Varying a nanobody against a STAS domain protein

The starting design is a 124-residue nanobody set against a largely helical face of a STAS domain-containing protein from Hymenobacteraceae. Every structure and every effect on binding described here is computed, not measured.

Target sequence: MEILTQVTNAGLLVSLKGALDIHSNETVRQQLSIVFQRNTRFLLLDFSGVTEASPAGLRNLLPYVQQIQEQRKELVIFNLKDNIQELITTSGFDSLVTMVDSLETAIKYVNKRNLTKK

Starting nanobody: EVQLVESGGGVVQPGRSLRLSCAASGFTFSESSMHWVRQAPGKGLEWIGNINHVGFTNYNPSLKSLVTISRDDSTNTLYLQMNSLRAEDTAIYYCAKFEFSFDWPDLPLQPHYWGKGTLVTVSS

The predicted pose of the binder on its target:
């Protein structure tokens, strides 16, 4: 699992590459600690590079998702393969995040949320 | 208490369309991801799809071309539009709300909340 981050006007763009499973735990821990130090309202997770996901891999994300929610930040995920979308939705994990289809749609969502904040 | 009440089922001819409704109460519907599932006679539960709080939908790949999920947050109502119905679409249809569980994946696919269902029979 590789994790790359990029600061954008819409938020922190986080690109994931590889398998999200029990073997990705240390990489997730190391990289996401840096992400949580950023003062951003939105984290935009690009799943286009995610080849596989397992229940164990998703469970390893849970502490970070909970921390984001406690900080009143929002996690937006997109570009998921169909089998990963099904896993996230039928596990109830989609109740913790906002899923959209693309980066373009994620940016539109962020812009709409910023307008309602005002 | 969460309540989900499905309606709109009945006997329809093959090739016809049908729209099911789900009235929701007891939770903040506009902030919730809502799902449709079905159970054909003598078979297990089959996930149809969901719609999240921003209107993004995901569908079971085998059903994607046949169904459309929509919601009306002003009336707390979830909809399932089904087109080109076939005999194999005969089932009890449920609207559902899933919750994330720390005991996952020890559980099979099951919604945390679901209604009593509405029967759709596709027959000539």
């Amino acid at each position: 699992m590789e994790i790359l981050t990029q600061v954008t006007n819409a938020g922190l763009l986080v690109s994931l590459k590889g398998a999200l499973d029990i073997h990705s735990n240390e990489t997730v821990r190391q990289q996401l600690s840096i992400v949580f130090q950023r003062n951003t309202r939105f984290l935009l997770l690009d799943f286009s590079g995610v080849t596989e996901a397992s229940p164990a891999g998703l469970r390893n994300l849970l502490p970070y998702v909970q921390q984001i929610q406690e900080q009143r930040k929002e996690l937006v995920i997109f570009n998921l393969k169909d089998n990963i979308q099904e896993l996230i939705t039928t596990s109830g994990f989609d109740s913790l995040v906002t899923m959209v289809d693309s980066l373009e749609t994620a940016i539109k969502y962020v812009n709409k949320r910023n307008l309602t904040k005002k | 208490e969460v309540q989900l009440v499905e309606s709109g089922g009945g006997v329809v001819q093959p090739g016809r369309s049908l729209r099911l409704s789900c009235a929701a109460s007891g939770f903040t519907f506009s902030e919730s991801s809502m799902h449709w599932v079905r159970q054909a006679p003598g078979k297990g539960l089959e996930w149809i799809g969901n719609i999240n709080h921003v209107g993004f939908t995901n569908y079971n790949p085998s059903l994607k071309s046949l169904v459309t999920i929509s919601r009306d947050d002003s009336t707390n109502t979830l909809y399932l539009q089904m087109n080109s119905l076939r005999a194999e679409d005969t089932a009890i249809y449920y609207c559902a709300k899933f919750e994330f569980s720390f005991d996952w994946p020890d559980l099979p696919l099951q919604p945390h909340y679901w209604g009593k269902g509405t029967l759709v029979t596709v027959s000539s």

Residues are numbered sequentially along each chain, without an antibody scheme. Two of the nanobody's binding loops, CDR2 and CDR3, supply most of the interface. CDR2 lies along the target loop from Thr98 to Asp101, and its Asn50 joins Ser33 of CDR1 in hydrogen bonding to target Asp94. CDR3 spreads aromatic side chains across the target's helices, reaching Pro55, Leu62, Thr90 and Leu96. Each round edits the working design, the best-scoring sequence so far.

Round 1 combines F56W in CDR2 with D103G in CDR3, and the result is inferior by the score. Binder Phe56 rests on target Met99, Val100 and Asp101, while binder Asp103 only grazes target Arg59. One edit enlarges a ring and the other frees the backbone, but the variant cannot be placed reliably on the target, so contacts do not separate their effects.

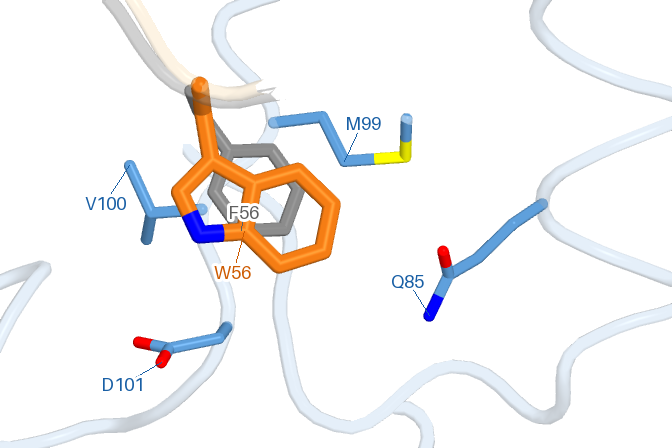
F56W beside target Gln85, Met99, Val100 and Asp101, with the old side chain gray, the new one orange and target residues blue. Here and below, any dashes link polar atoms that lie close in one sampled model; the text follows the consensus of the predictions, so the two can differ.

Round 2 makes F100Y in CDR3, and the predicted effect is positive. Phenylalanine here touches target Leu62, Gly92, Phe93 and Leu96, and tyrosine keeps only the leucines. Nearby, binder Phe98 reaches target Gly92 and binder Leu107 meets target Leu58 and Leu62, while binder Trp104 gives up some packing. The added hydroxyl shows no hydrogen bond, so the gain may come from how the loop resettles. F100Y enters the working design.

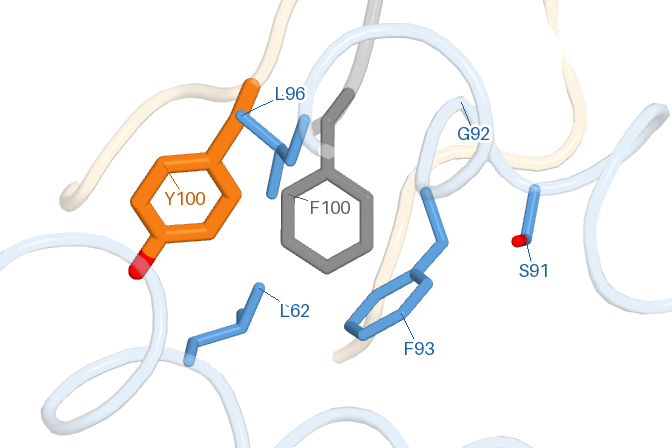
F100Y among target Leu62, Gly92, Phe93 and Leu96.

Round 3 tries V54Q in CDR2, with a strongly negative predicted effect. Valine sits against target Thr98 and Tyr109, and no dependable binding position emerges with glutamine. A compact, nonpolar side chain plausibly suits this spot better than a long, polar one.

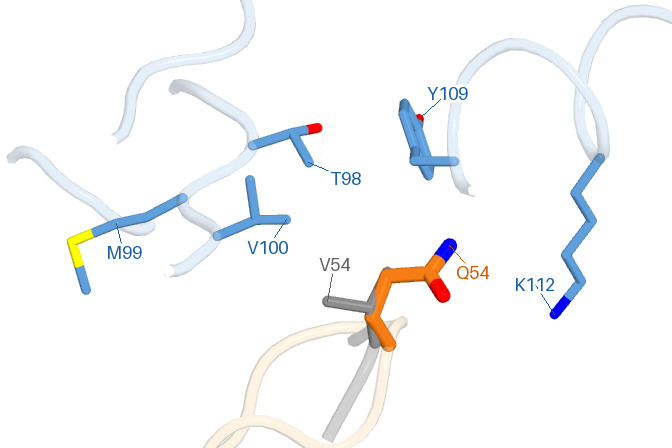
V54Q near target Thr98, Tyr109 and Lys112.

Round 4 takes F56W alone, and it scores as inferior to the working design. Tryptophan covers the same target residues as phenylalanine, Met99 through Asp101. The larger ring finds no new partner, though the contacts do not explain why it does worse.

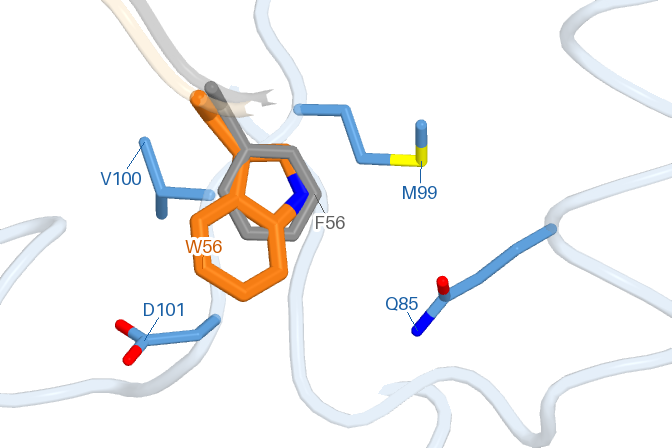
F56W against target Met99, Val100 and Asp101.

Round 5 pairs N50R and N52D in CDR2, and the variant is far inferior by the score. Binder Asn50 touches target Thr89 and hydrogen bonds to Asp94, while binder Asn52 bonds to the backbone of target Met99. The variant has no trustworthy pose. Arginine might seem a natural partner for Asp94, but it may be too long, and an aspartate side chain cannot donate a hydrogen bond as asparagine does. Either edit could be responsible.

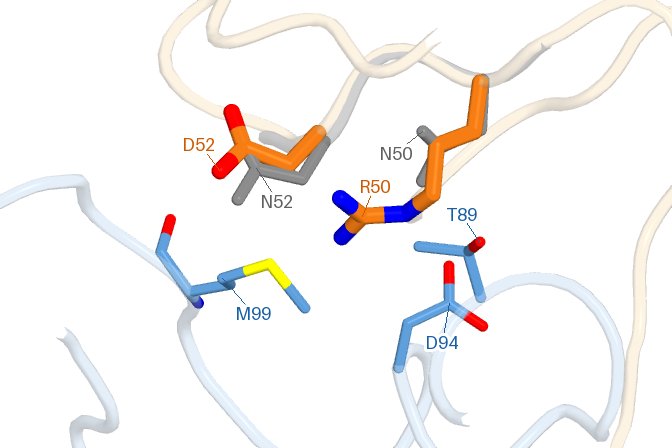
N50R and N52D laid onto the earlier design's pose, with target Thr89, Asp94 and Met99.

Round 6 brings N58T in CDR2 and F102P in CDR3, and the predicted effect is large and positive. Binder Thr58 keeps asparagine's hydrogen bond to target Gln85 and its contact with Thr89, and adds packing against Gln85. Where binder Phe102 leaned on target Gln66, proline lies against target Arg59 and bonds to it through the binder's backbone.

The whole pose shifts. The backbone of binder Thr57 now bonds to target Gln85, and binder Tyr100 gains target Ser91 and Gly92, while binder Leu107 and Pro108 lose contacts. Proline may steady CDR3 in a useful shape, but the credit belongs to the pair. Both edits are carried forward.

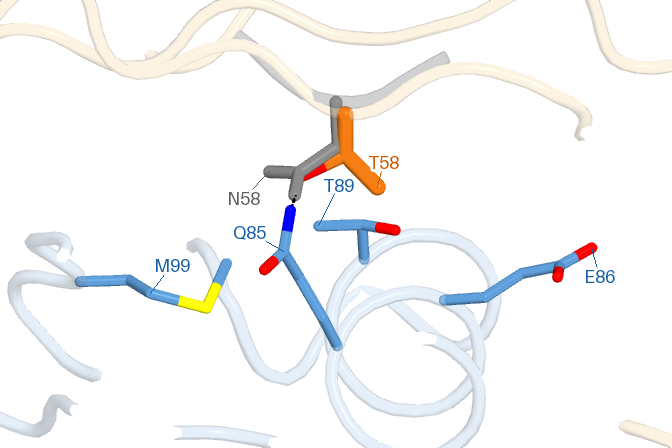
N58T with target Gln85, Glu86, Thr89 and Met99.

Round 7 tests Y100E, which proves inferior by the score. Tyrosine now spans target Leu62, Ser91, Gly92, Phe93 and Leu96, whereas glutamate merely brushes Gln69, Ser95 and Leu96. A backbone hydrogen bond between binder Ser101 and target Ser91 also goes. A charged group is probably a poor match for this mostly nonpolar patch.

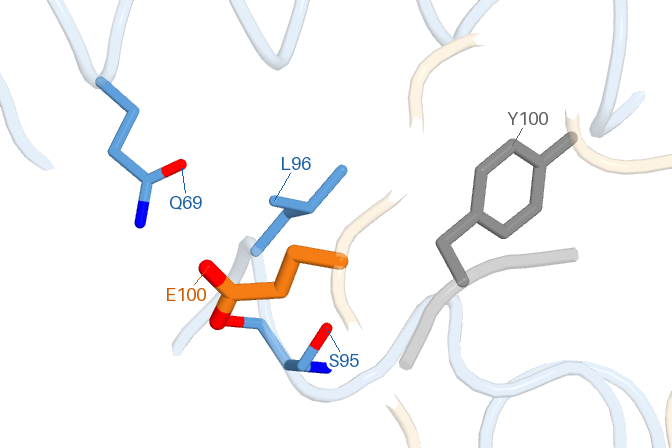
Y100E near target Gln69, Ser95 and Leu96, with the old binder laid onto the new pose.

Round 8 joins the reversal T58N to Y100I, for a negative predicted effect. Binder Asn58 keeps target Thr89 but lets go of Gln85, as does the backbone of binder Thr57. Isoleucine holds target Leu62, Gly92 and Phe93 but misses Ser91 and Leu96. It is nonpolar enough for the patch yet covers less than the ring, and the losses at either site could explain the result.

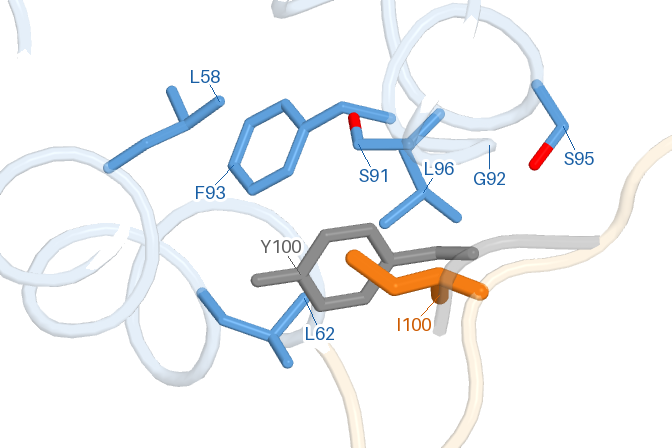
Y100I amid target Leu62, Ser91, Gly92, Phe93 and Leu96.

In round 9, T58Y in CDR2 and P105V in CDR3 give a far inferior score. Binder Tyr58 extends to target Met99, and binder Val105 adds target Arg59 to the contact proline had with Pro55. However, binder positions 57 and 58 both stop hydrogen bonding to target Gln85, and binder Ser101 loses its backbone bond. The extra packing apparently does not repay those losses, though neither edit can be blamed alone.

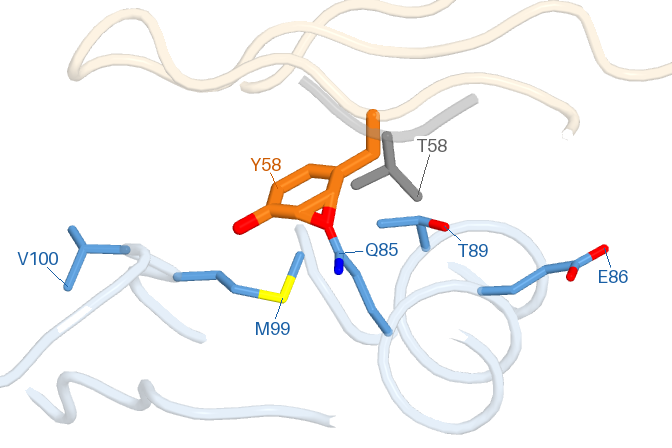
T58Y alongside target Gln85, Thr89 and Met99.

Round 10 makes F98Y in CDR3, and the predicted effect is sharply negative. Either ring rests on target Thr90, but with tyrosine, binder Thr57 and Thr58 lose their bonds to target Gln85, and binder Tyr100 leaves target Ser91. Perhaps the hydroxyl has no room and nudges the nanobody out of position. The same substitution that helps at position 100 is costly two residues away.

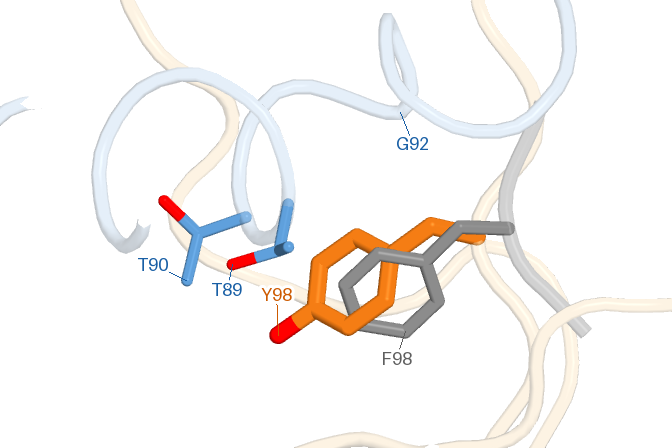
F98Y next to target Thr89, Thr90 and Gly92.

Round 11 tries Y100N, and the score marks it as inferior. Of the patch that tyrosine covers, asparagine retains only target Leu96, and binder Ser101 again loses its backbone bond. New contacts elsewhere, including a hydrogen bond from binder His53 to target Tyr109, do not make up for it. As with glutamate and isoleucine, the result suggests that this site prefers a broad ring.

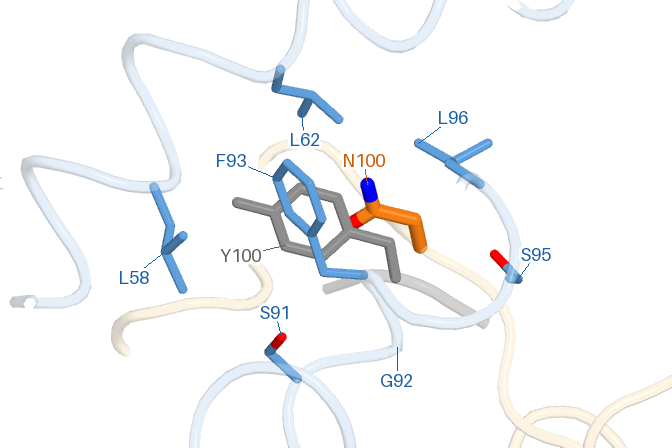
Y100N with target Leu62, Gly92, Phe93 and Leu96.

Round 12 introduces P111S toward the end of CDR3, and the variant is superior by the score. Neither proline nor serine makes lasting contact with the target, so the effect appears indirect. Binder Tyr100 now hydrogen bonds to the backbone of target Arg59, the backbone of binder Trp104 bonds to that same arginine, and binder Pro102 reaches target Leu62. In exchange, binder Ser101 loses its bond to target Ser91, and Trp104 leaves target Thr90. Removing a rigid proline may let the loop settle around Arg59. The working design takes on P111S.

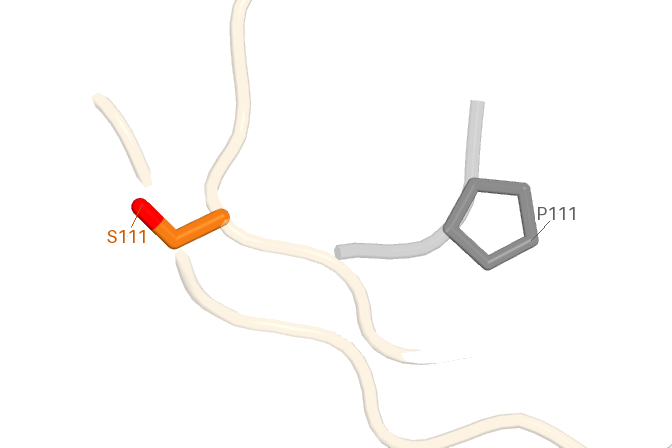
P111S with the old binder laid onto the new pose and no target residue close enough to draw.

Round 13 edits CDR2 with V54L and T57A, and the predicted effect is strongly negative. Leucine keeps target Tyr109 but loses Thr98, and neighboring binder His53 loses its hydrogen bond to that threonine. Binder Ala57 no longer bonds to target Gln85, and a salt bridge from binder Glu31 to target Arg113 disappears. Since the bond at position 57 comes from the backbone, its loss suggests that one or both edits displace the loop.

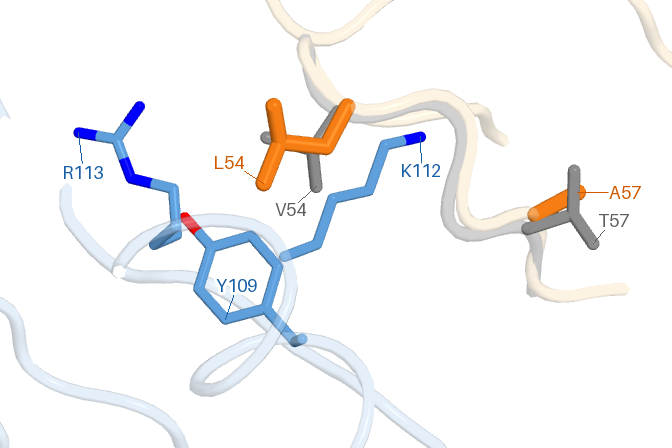
V54L and T57A with target Tyr109, Lys112 and Arg113, the old binder laid onto the new pose.

Round 14 makes T58S, and the score is essentially unchanged. Serine preserves the hydrogen bond to target Gln85 and the packing against Gln85 and Thr89, although binder Glu31 loses its salt bridge. A small side chain with a hydroxyl seems sufficient here, with threonine's methyl adding little. The working design keeps Thr58.

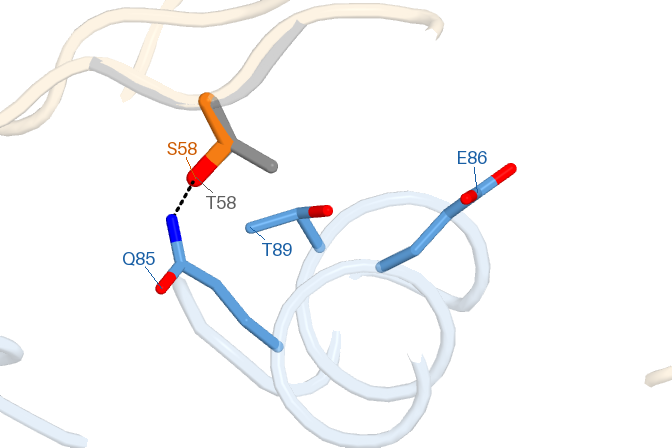
T58S beside target Gln85, Glu86 and Thr89.

Round 15 combines Y100F and W104G in CDR3, leaving the design far inferior by the score. Phenylalanine keeps most of tyrosine's packing but has no hydroxyl to offer the backbone of target Arg59. Tryptophan lies across target Pro55, Leu87 and Ser91, whereas glycine hardly reaches Ser91. The backbone bonds from binder positions 102 and 104 to Arg59 also go, though binder Asp106 gains a salt bridge to it. Removing the large tryptophan ring is a likely cost, but this round does not isolate it.

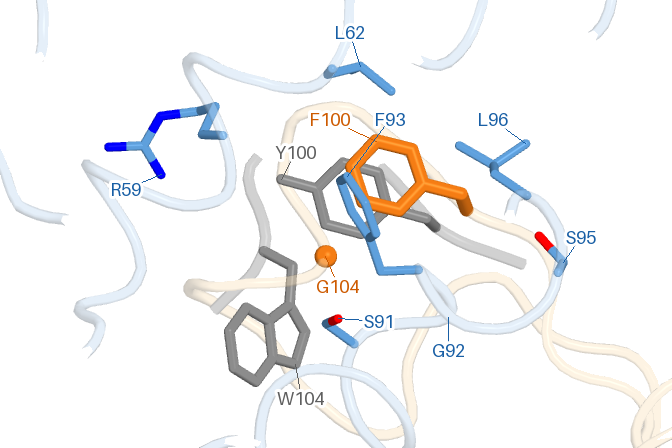
Y100F and W104G near target Arg59, Leu62, Ser91 and Phe93.

Round 16 places N50Y in CDR2, with a large negative predicted effect. Tyrosine touches target Thr89, Asp94 and Met99 but lacks asparagine's hydrogen bond to Asp94. Farther off, binder Tyr100 and Pro102 lose their bonds to target Arg59. Bulk here probably disturbs the seating of the whole nanobody, a reading that also fits the arginine in round 5.

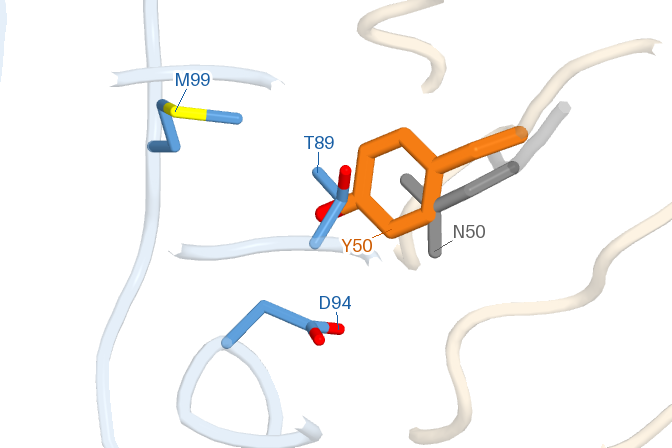
N50Y among target Thr89, Asp94 and Met99.

The best design of the series is the one from round 12. It carries N58T, F100Y, F102P and P111S, is far superior to the start by the score, and has a confidently predicted interface.

Final nanobody: EVQLVESGGGVVQPGRSLRLSCAASGFTFSESSMHWVRQAPGKGLEWIGNINHVGFTTYNPSLKSLVTISRDDSTNTLYLQMNSLRAEDTAIYYCAKFEYSPDWPDLPLQSHYWGKGTLVTVSS

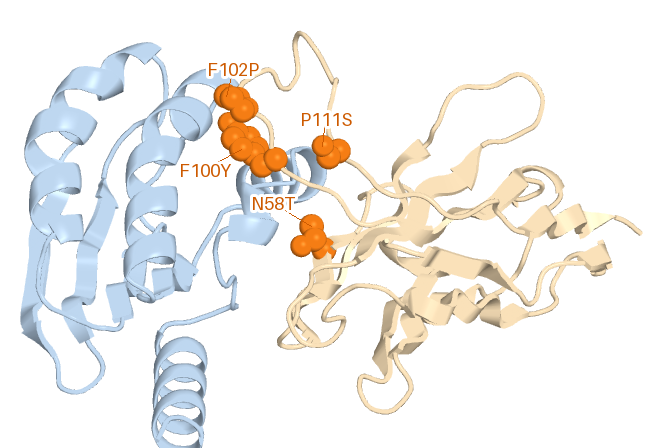
The whole final complex, with the target pale blue, the binder pale orange and the side chains that differ from the start as orange spheres.

Against this target, the predictions favor a CDR2 with small polar side chains at its hydrogen bonding positions: Asn50 for target Asp94, Asn52 for the backbone of target Met99, and threonine or serine at 58 for target Gln85, supported by the backbone of binder Thr57. Between them, compact Val54 and aromatic Phe56 supply the packing. In CDR3 they favor phenylalanine at 98 against target Thr90, tyrosine at 100 across the patch around target Leu62 and Leu96, and a retained Trp104 by target Pro55 and Leu87. Binder Pro102 and Ser111 go with a loop shape that hydrogen bonds to target Arg59.

The predictions disfavor bulk at binder position 50, a long polar side chain at 54, a larger ring at 56, a hydroxyl on the ring at 98 and loss of the ring at 100. Paired edits also cast doubt on enlarging position 58 or stripping position 104. Added packing is not expected to improve binding when it costs the hydrogen bonds to target Arg59, Gln85 or Asp94.